# Designing a minibinder against an Actinomycetes nitroreductase

Target nitroreductase sequence: MKGTCVMSVINEQVIAEFRASTGVVLEAMGGHFNGIQLLLLHTTGRRSGRQYVTPLVYIEDGERYVVAGSNAGADQEPAWVANIAAMPEVIIEVGERTLTAKPTILRDGLERDRLLAAMLAYSPDIREYQTKTERMFPLIVLDPAPA

Starting binder sequence: LKKLSVEESMKFFEEHEEEAVPLVEKLLEVFNKSGKISPEELFKKFESLVKLNDLQREIAFSLSRFKVNHYTGDVSQFKD

All structures and changes in binding described here are computed predictions, not laboratory measurements.

Step 1. Problem: What does Gln77Phe do in the binder's C-terminal loop? Solution: It is predicted to bind worse than the starting sequence. Gln77 lies against target Tyr52 and hydrogen-bonds to Thr54, which a phenyl ring cannot do. That bond may matter in this background, but the variant has no reliable pose to confirm it.

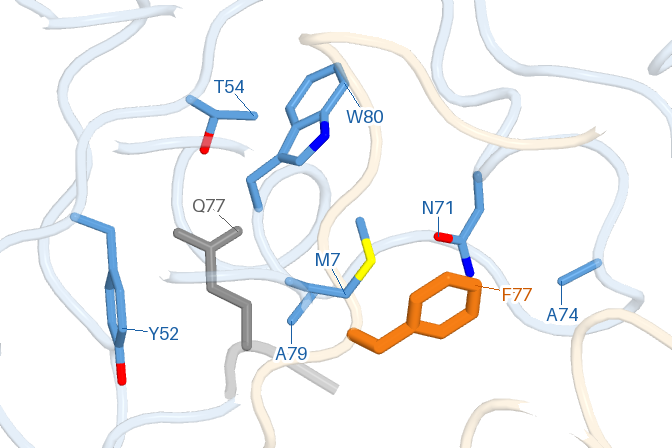
Gln77Phe near target Tyr52 and Thr54, with the old side chain gray, the new one orange and target residues blue. Dashes in these pictures mark polar contacts in a single prediction; the text goes by what most predictions agree on, which may be fewer bonds.

Step 2. Problem: How does the binder fare with Phe13Val in helix 1 and Gly35Asn in a loop? Solution: The pair comes out behind in the prediction. Phe13 covers target Val6, while Gly35 grazes target Gly30. A smaller valine may give up hydrophobic contact, but the new pose is uncertain and neither replacement can be blamed alone.

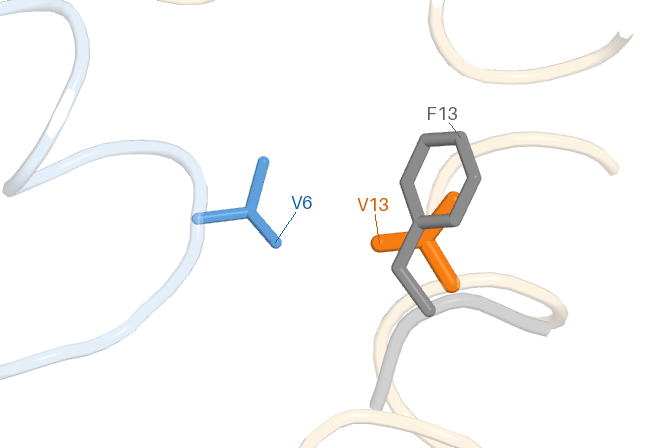
Phe13Val beside target Val6.

Step 3. Problem: What follows from His70Leu and Tyr71Asp, where binder helix 4 meets the terminal loop? Solution: Predicted binding is worse. His70 only skims the target, but Tyr71 rests against target Phe33, Leu56 and Val57. Charged aspartate probably suits that hydrophobic patch poorly, although the replacements come together and leave no dependable pose.

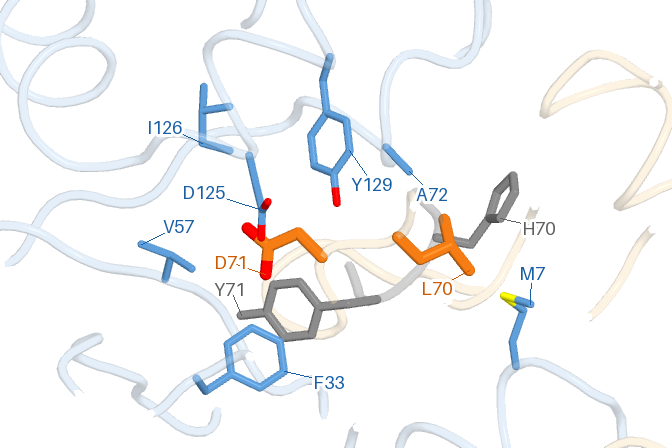
His70Leu and Tyr71Asp near target Met7, Phe33, Val57 and Tyr129.

Step 4. Problem: Does Val75Phe in the binder's terminal loop change anything? Solution: The prediction is about level, so valine stays. The ring keeps valine's contact with target Met7 and adds Asn71 and Ala72. Meanwhile binder Phe78 shifts from target Asn71 to Gln76, so the larger side chain may mostly redistribute the packing.

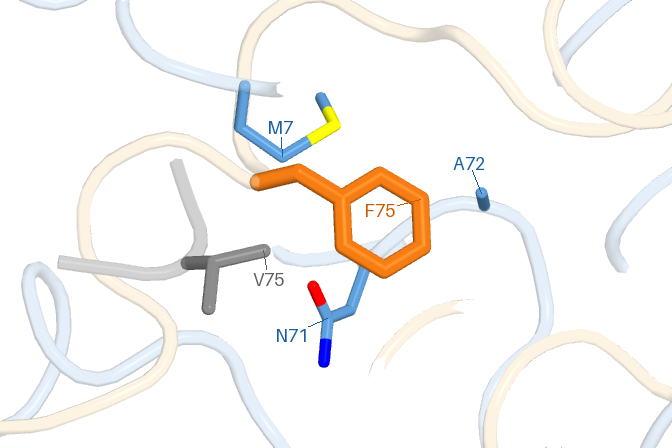
Val75Phe with target Met7, Asn71 and Ala72.

Step 5. Problem: What about Asp80His at the binder's C-terminus? Solution: This variant falls behind in the prediction. Asp80 hydrogen-bonds with target Arg46, Arg47, Ser48 and Tyr52. Histidine may fail to reproduce the carboxylate's share of that network, though the variant cannot be placed with confidence.

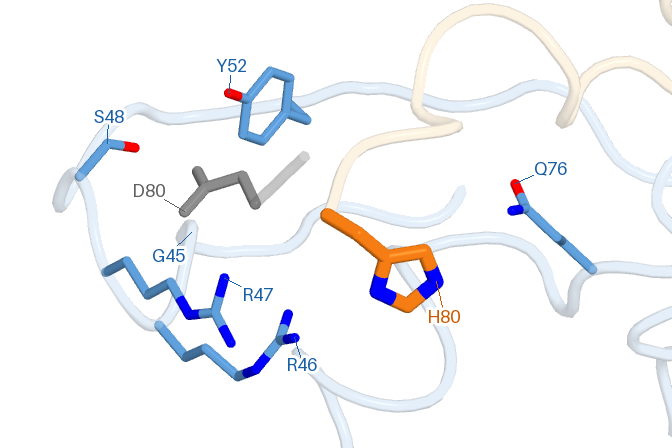
Asp80His near target Arg46, Arg47, Ser48 and Tyr52.

Step 6. Problem: How does Asn32Val in binder helix 2 compare with the parent sequence? Solution: It is predicted to bind far worse. Asn32 hydrogen-bonds to target Gln13 and the backbone of Met29 and Gly30. Valine's side chain can make none of these bonds, and no trustworthy pose remains, suggesting that the amide is an anchor.

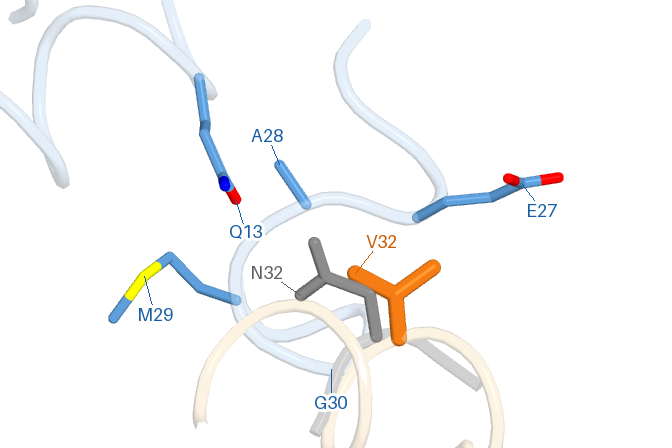
Asn32Val near target Gln13, Met29 and Gly30.

Step 7. Problem: What is the effect of Leu28Val, also in binder helix 2? Solution: It comes out behind in the prediction and is dropped. Leucine spans target Ile10, Gln13 and Met29, whereas valine reaches only Gln13. Binder Tyr71 also loses target Phe33. Both leucine and valine are hydrophobic, so reach appears to be what matters.

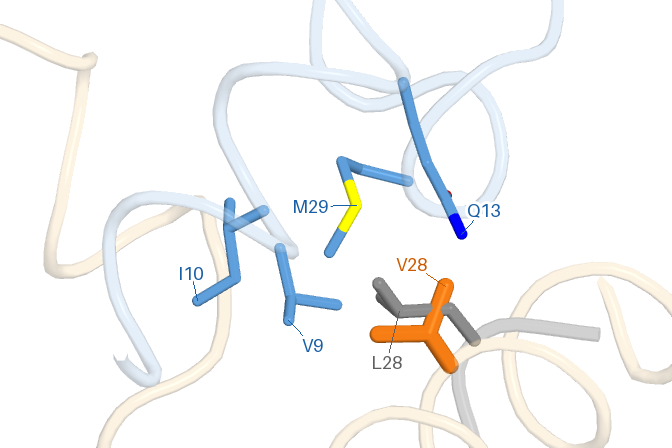
Leu28Val with target Ile10, Gln13 and Met29.

Step 8. Problem: What happens with Lys67Leu in binder helix 4 and Lys79Gln in the terminal loop? Solution: The pair is predicted to bind far better and enters the parent sequence. Both lysines hardly meet the target. Leu67 settles against hydrophobic target Ile10 and Met29, while Gln79 hydrogen-bonds to target Thr43, Thr54 and Asn83 and touches Tyr52, Ala79 and Trp80. Binder Tyr71 also gains a hydrogen bond to target Asn11, and binder Gln77 leaves target Tyr52. Each new side chain seems to suit its surroundings, but their contributions cannot be separated.

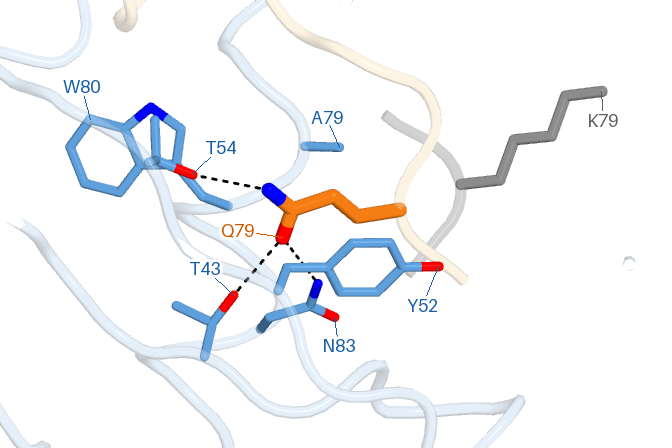
Lys79Gln among target Thr43, Tyr52, Thr54, Trp80 and Asn83.

Step 9. Problem: Does Val6Ile in binder helix 1 make a difference? Solution: Predicted binding is about the same, and the parent sequence stands. Valine grazes target Ala72, and isoleucine only brushes Ala72 and Lys132. The extra carbon probably buries too little surface to count.

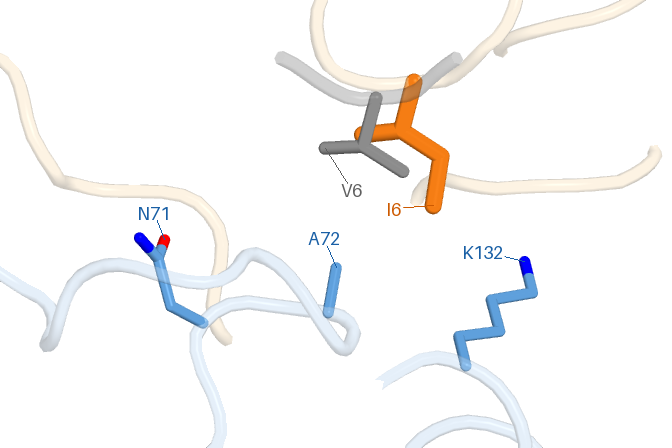
Binder Val6Ile near target Ala72 and Lys132.

Step 10. Problem: What does Leu67Trp do in binder helix 4? Solution: It comes out far behind in the prediction. Tryptophan still meets target Ile10 and Met29, but binder Val24, Glu25 and Leu63 lose target Ile10, Val9 and Val6, respectively. The bulky ring may lever the binder's helices away from the target helix.

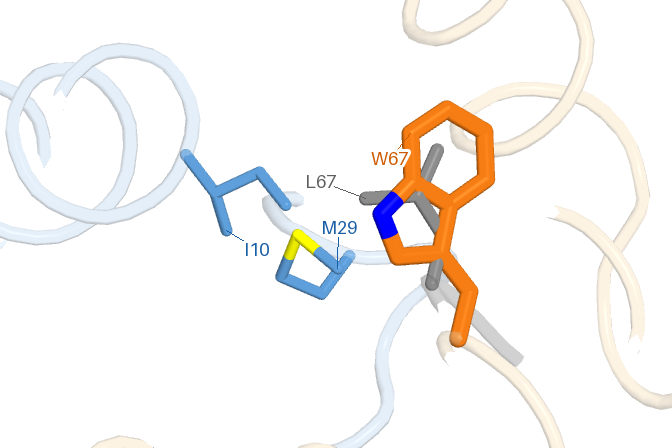
Leu67Trp beside target Ile10 and Met29.

Step 11. Problem: How do Leu63Phe in binder helix 4 and Gln79Phe in the terminal loop fare together? Solution: They are predicted to bind far worse. Leu63 touches target Val6, and Gln79 hydrogen-bonds to target Thr43, Thr54 and Asn83. Crowding at the first site, lost bonds at the second, or both could be responsible, but there is no reliable pose to decide.

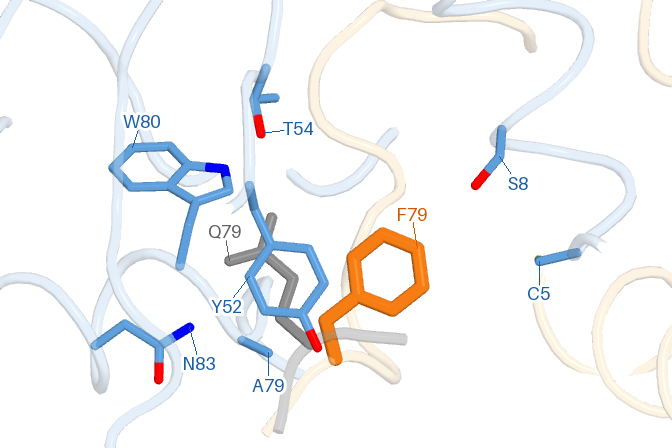
Gln79Phe near target Tyr52, Thr54, Trp80 and Asn83.

Step 12. Problem: What comes of Lys36Thr in the loop after binder helix 2? Solution: The prediction hardly moves, and lysine stays. Either residue makes only glancing contact with target Gly30, suggesting that this side chain contributes little to the interface.

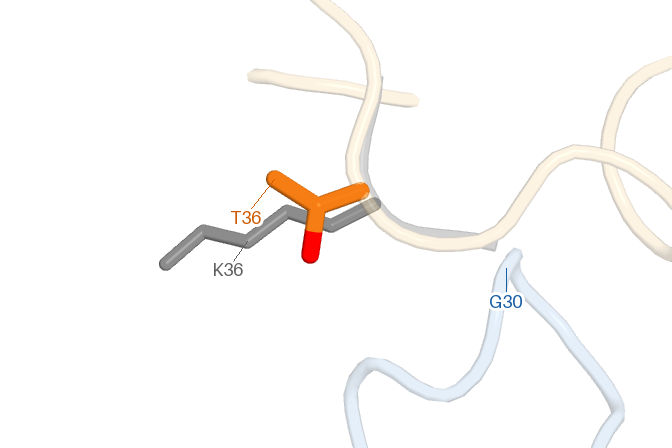
Lys36Thr beside target Gly30.

Step 13. Problem: What does Asp80Trp do at the binder's C-terminus? Solution: It is roughly even in the prediction and is not kept. In this parent sequence, Asp80 holds only a hydrogen bond from its backbone to target Tyr52. Tryptophan instead leans on target Arg47 and bonds through its backbone to Ser48, while binder Asp74 and Gln79 each lose a bond. Aspartate may have less to lose here than in step 5.

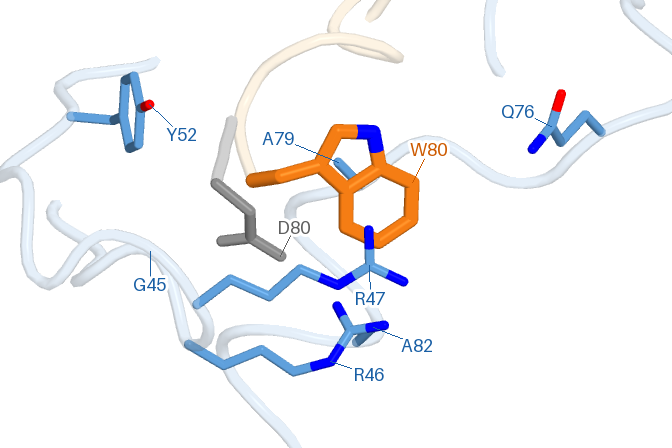
Binder Asp80Trp near target Arg46, Arg47 and Tyr52.

Step 14. Problem: How does the binder respond to Ala20Met in helix 2? Solution: Predicted binding is far worse. Alanine scarcely reaches target Val6. Methionine makes that contact, but binder Leu63 loses it, and binder Val21 and Glu25 lose target Thr4 and Val9. The longer side chain seems to displace its neighbours' packing.

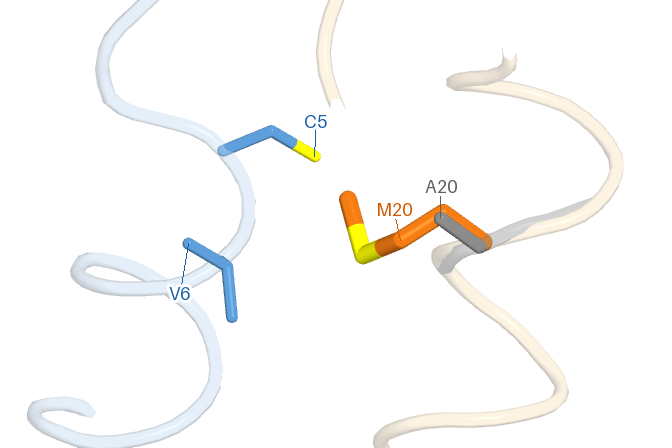
Ala20Met with target Cys5 and Val6.

Step 15. Problem: What does the charge reversal Glu25Arg do in binder helix 2? Solution: It comes out ahead in the prediction and joins the parent sequence. Both residues lie against target Val9, so direct contacts do not explain the gain. Arginine may suit the nearby negative charge of target Glu12, although no salt bridge appears in this model.

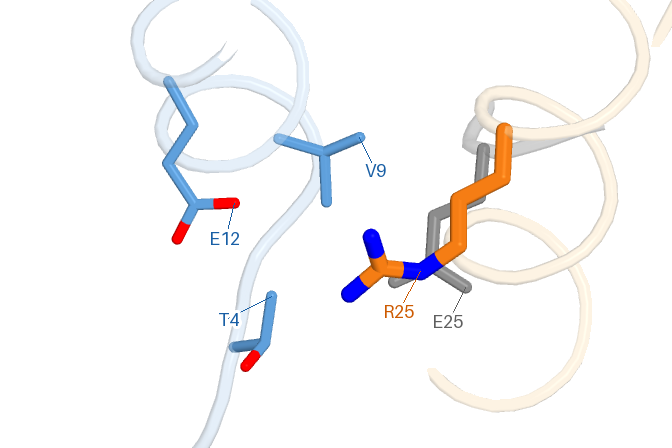
Glu25Arg near target Thr4, Val9 and Glu12.

Step 16. Problem: What about Val6Arg in binder helix 1? Solution: It is predicted to bind about as well, so valine remains. Valine has no consistent contact here, while arginine reaches target Ala72. However, binder Asp74 loses hydrogen bonds to target Ser70 and Asn71, which may cancel any benefit.

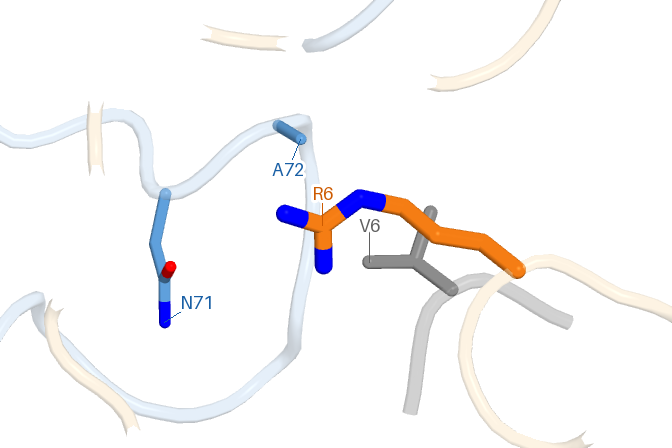
Binder Val6Arg near target Asn71 and Ala72.

Step 17. Problem: What results from Glu17Leu in binder helix 2 with His70Leu in helix 4? Solution: The pair falls behind in the prediction. Leu17 firms up a faint contact with target Cys5. Leu70 meets target Met7 and Ala72 but forfeits histidine's hydrogen bond to Lys132, and binder Tyr71 loses target Met7 and Ile10. These losses may outweigh the gains, though neither replacement is tested alone.

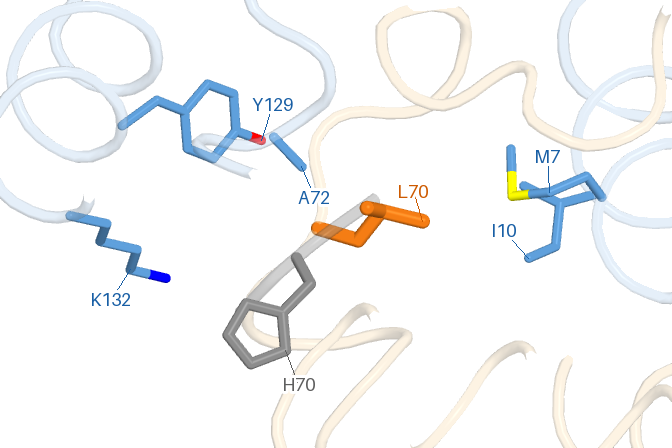
His70Leu among target Met7, Ala72 and Lys132.

Step 18. Problem: How does Gln77Phe in the binder's terminal loop fare in the current parent sequence? Solution: It is predicted to bind better and is carried forward. Gln77 no longer has a lasting contact, whereas phenylalanine nestles against target Asn71, Ala74 and Gln76. Binder Asp74 and Ser76 gain backbone hydrogen bonds to target Trp80 and Ala79. Unlike in step 1, there is no bond to target Thr54 to sacrifice, which may explain the reversal.

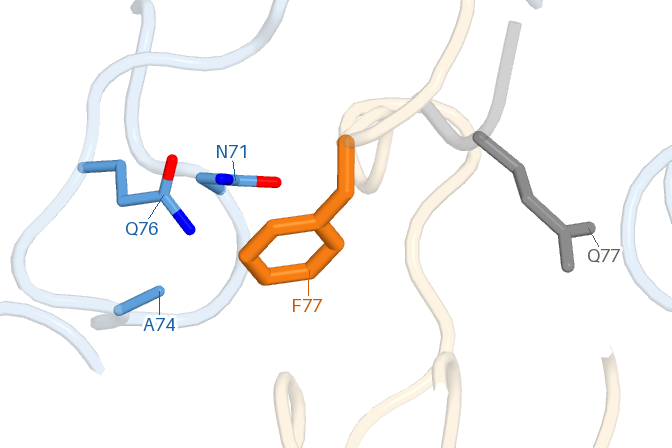
Gln77Phe with target Asn71, Ala74 and Gln76.

Step 19. Problem: What does Leu63Phe do alone in binder helix 4? Solution: It comes out far behind in the prediction, so leucine stays. The ring keeps target Val6 and adds Ile10, but binder Val24 loses target Ile10, and binder Thr72 and Asp74 lose target Ala72 and Leu56. Extra bulk probably disturbs an already close fit.

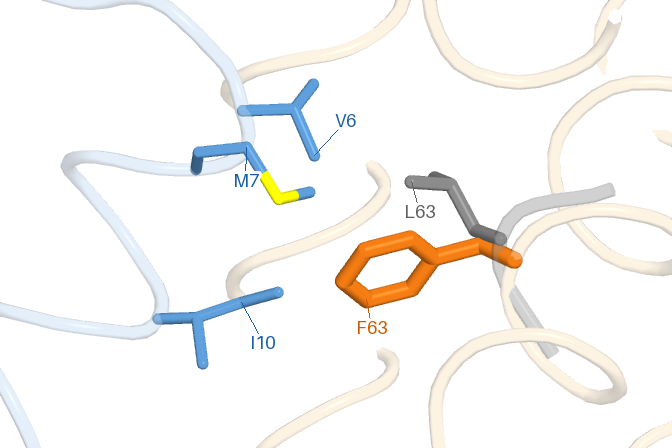
Leu63Phe beside target Val6, Met7 and Ile10.

The best design carries Glu25Arg, Lys67Leu, Gln77Phe and Lys79Gln. It has a confidently modelled interface and is predicted to bind far better than the starting binder.

Final binder sequence: LKKLSVEESMKFFEEHEEEAVPLVRKLLEVFNKSGKISPEELFKKFESLVKLNDLQREIAFSLSRFLVNHYTGDVSFFQD

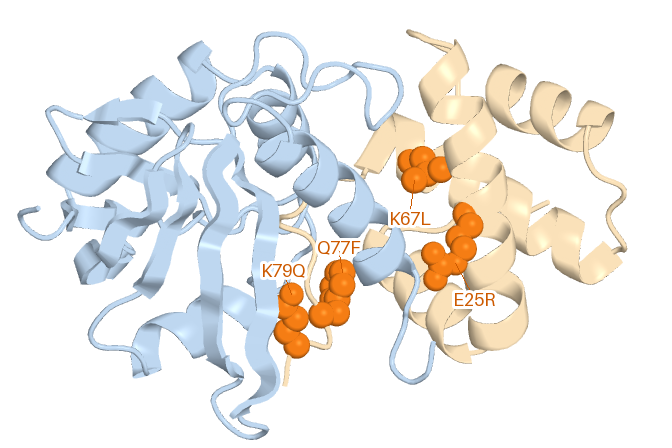
The final complex, with the target pale blue, the binder pale orange and side chains that differ from the start as orange spheres.

The predictions favor a closely fitted hydrophobic face against target Val6, Met7, Val9, Ile10 and Met29. Binder Phe13, Val24, Leu28, Phe31, Leu63, Phe66, Leu67 and Tyr71 supply it. Size matters in both directions: shortening Leu28 weakens predicted binding, while the larger side chains tried at binder positions 20, 63 and 67 weaken it greatly, even though they touch the target.

Around this face, the predictions favor keeping polar anchors, especially the amide of binder Asn32 against target Gln13 and the Met29 and Gly30 backbone. In the final model, binder His70 bonds to target Lys132, and binder Asp74 to target Ser70, Asn71 and Trp80, though neither is tested alone. Arginine is preferred to glutamate at binder position 25.

In the binder's terminal loop, preferences depend on context. Gln79 is favored together with Leu67, although it retains only target Tyr52 in the final model. An aromatic ring at 77 helps the prediction, and one at 80 is tolerated, in backgrounds where the original side chain makes no hydrogen bonds. The changes to avoid are removing a polar side chain that is bonded to the target and adding bulk where the helices already fit.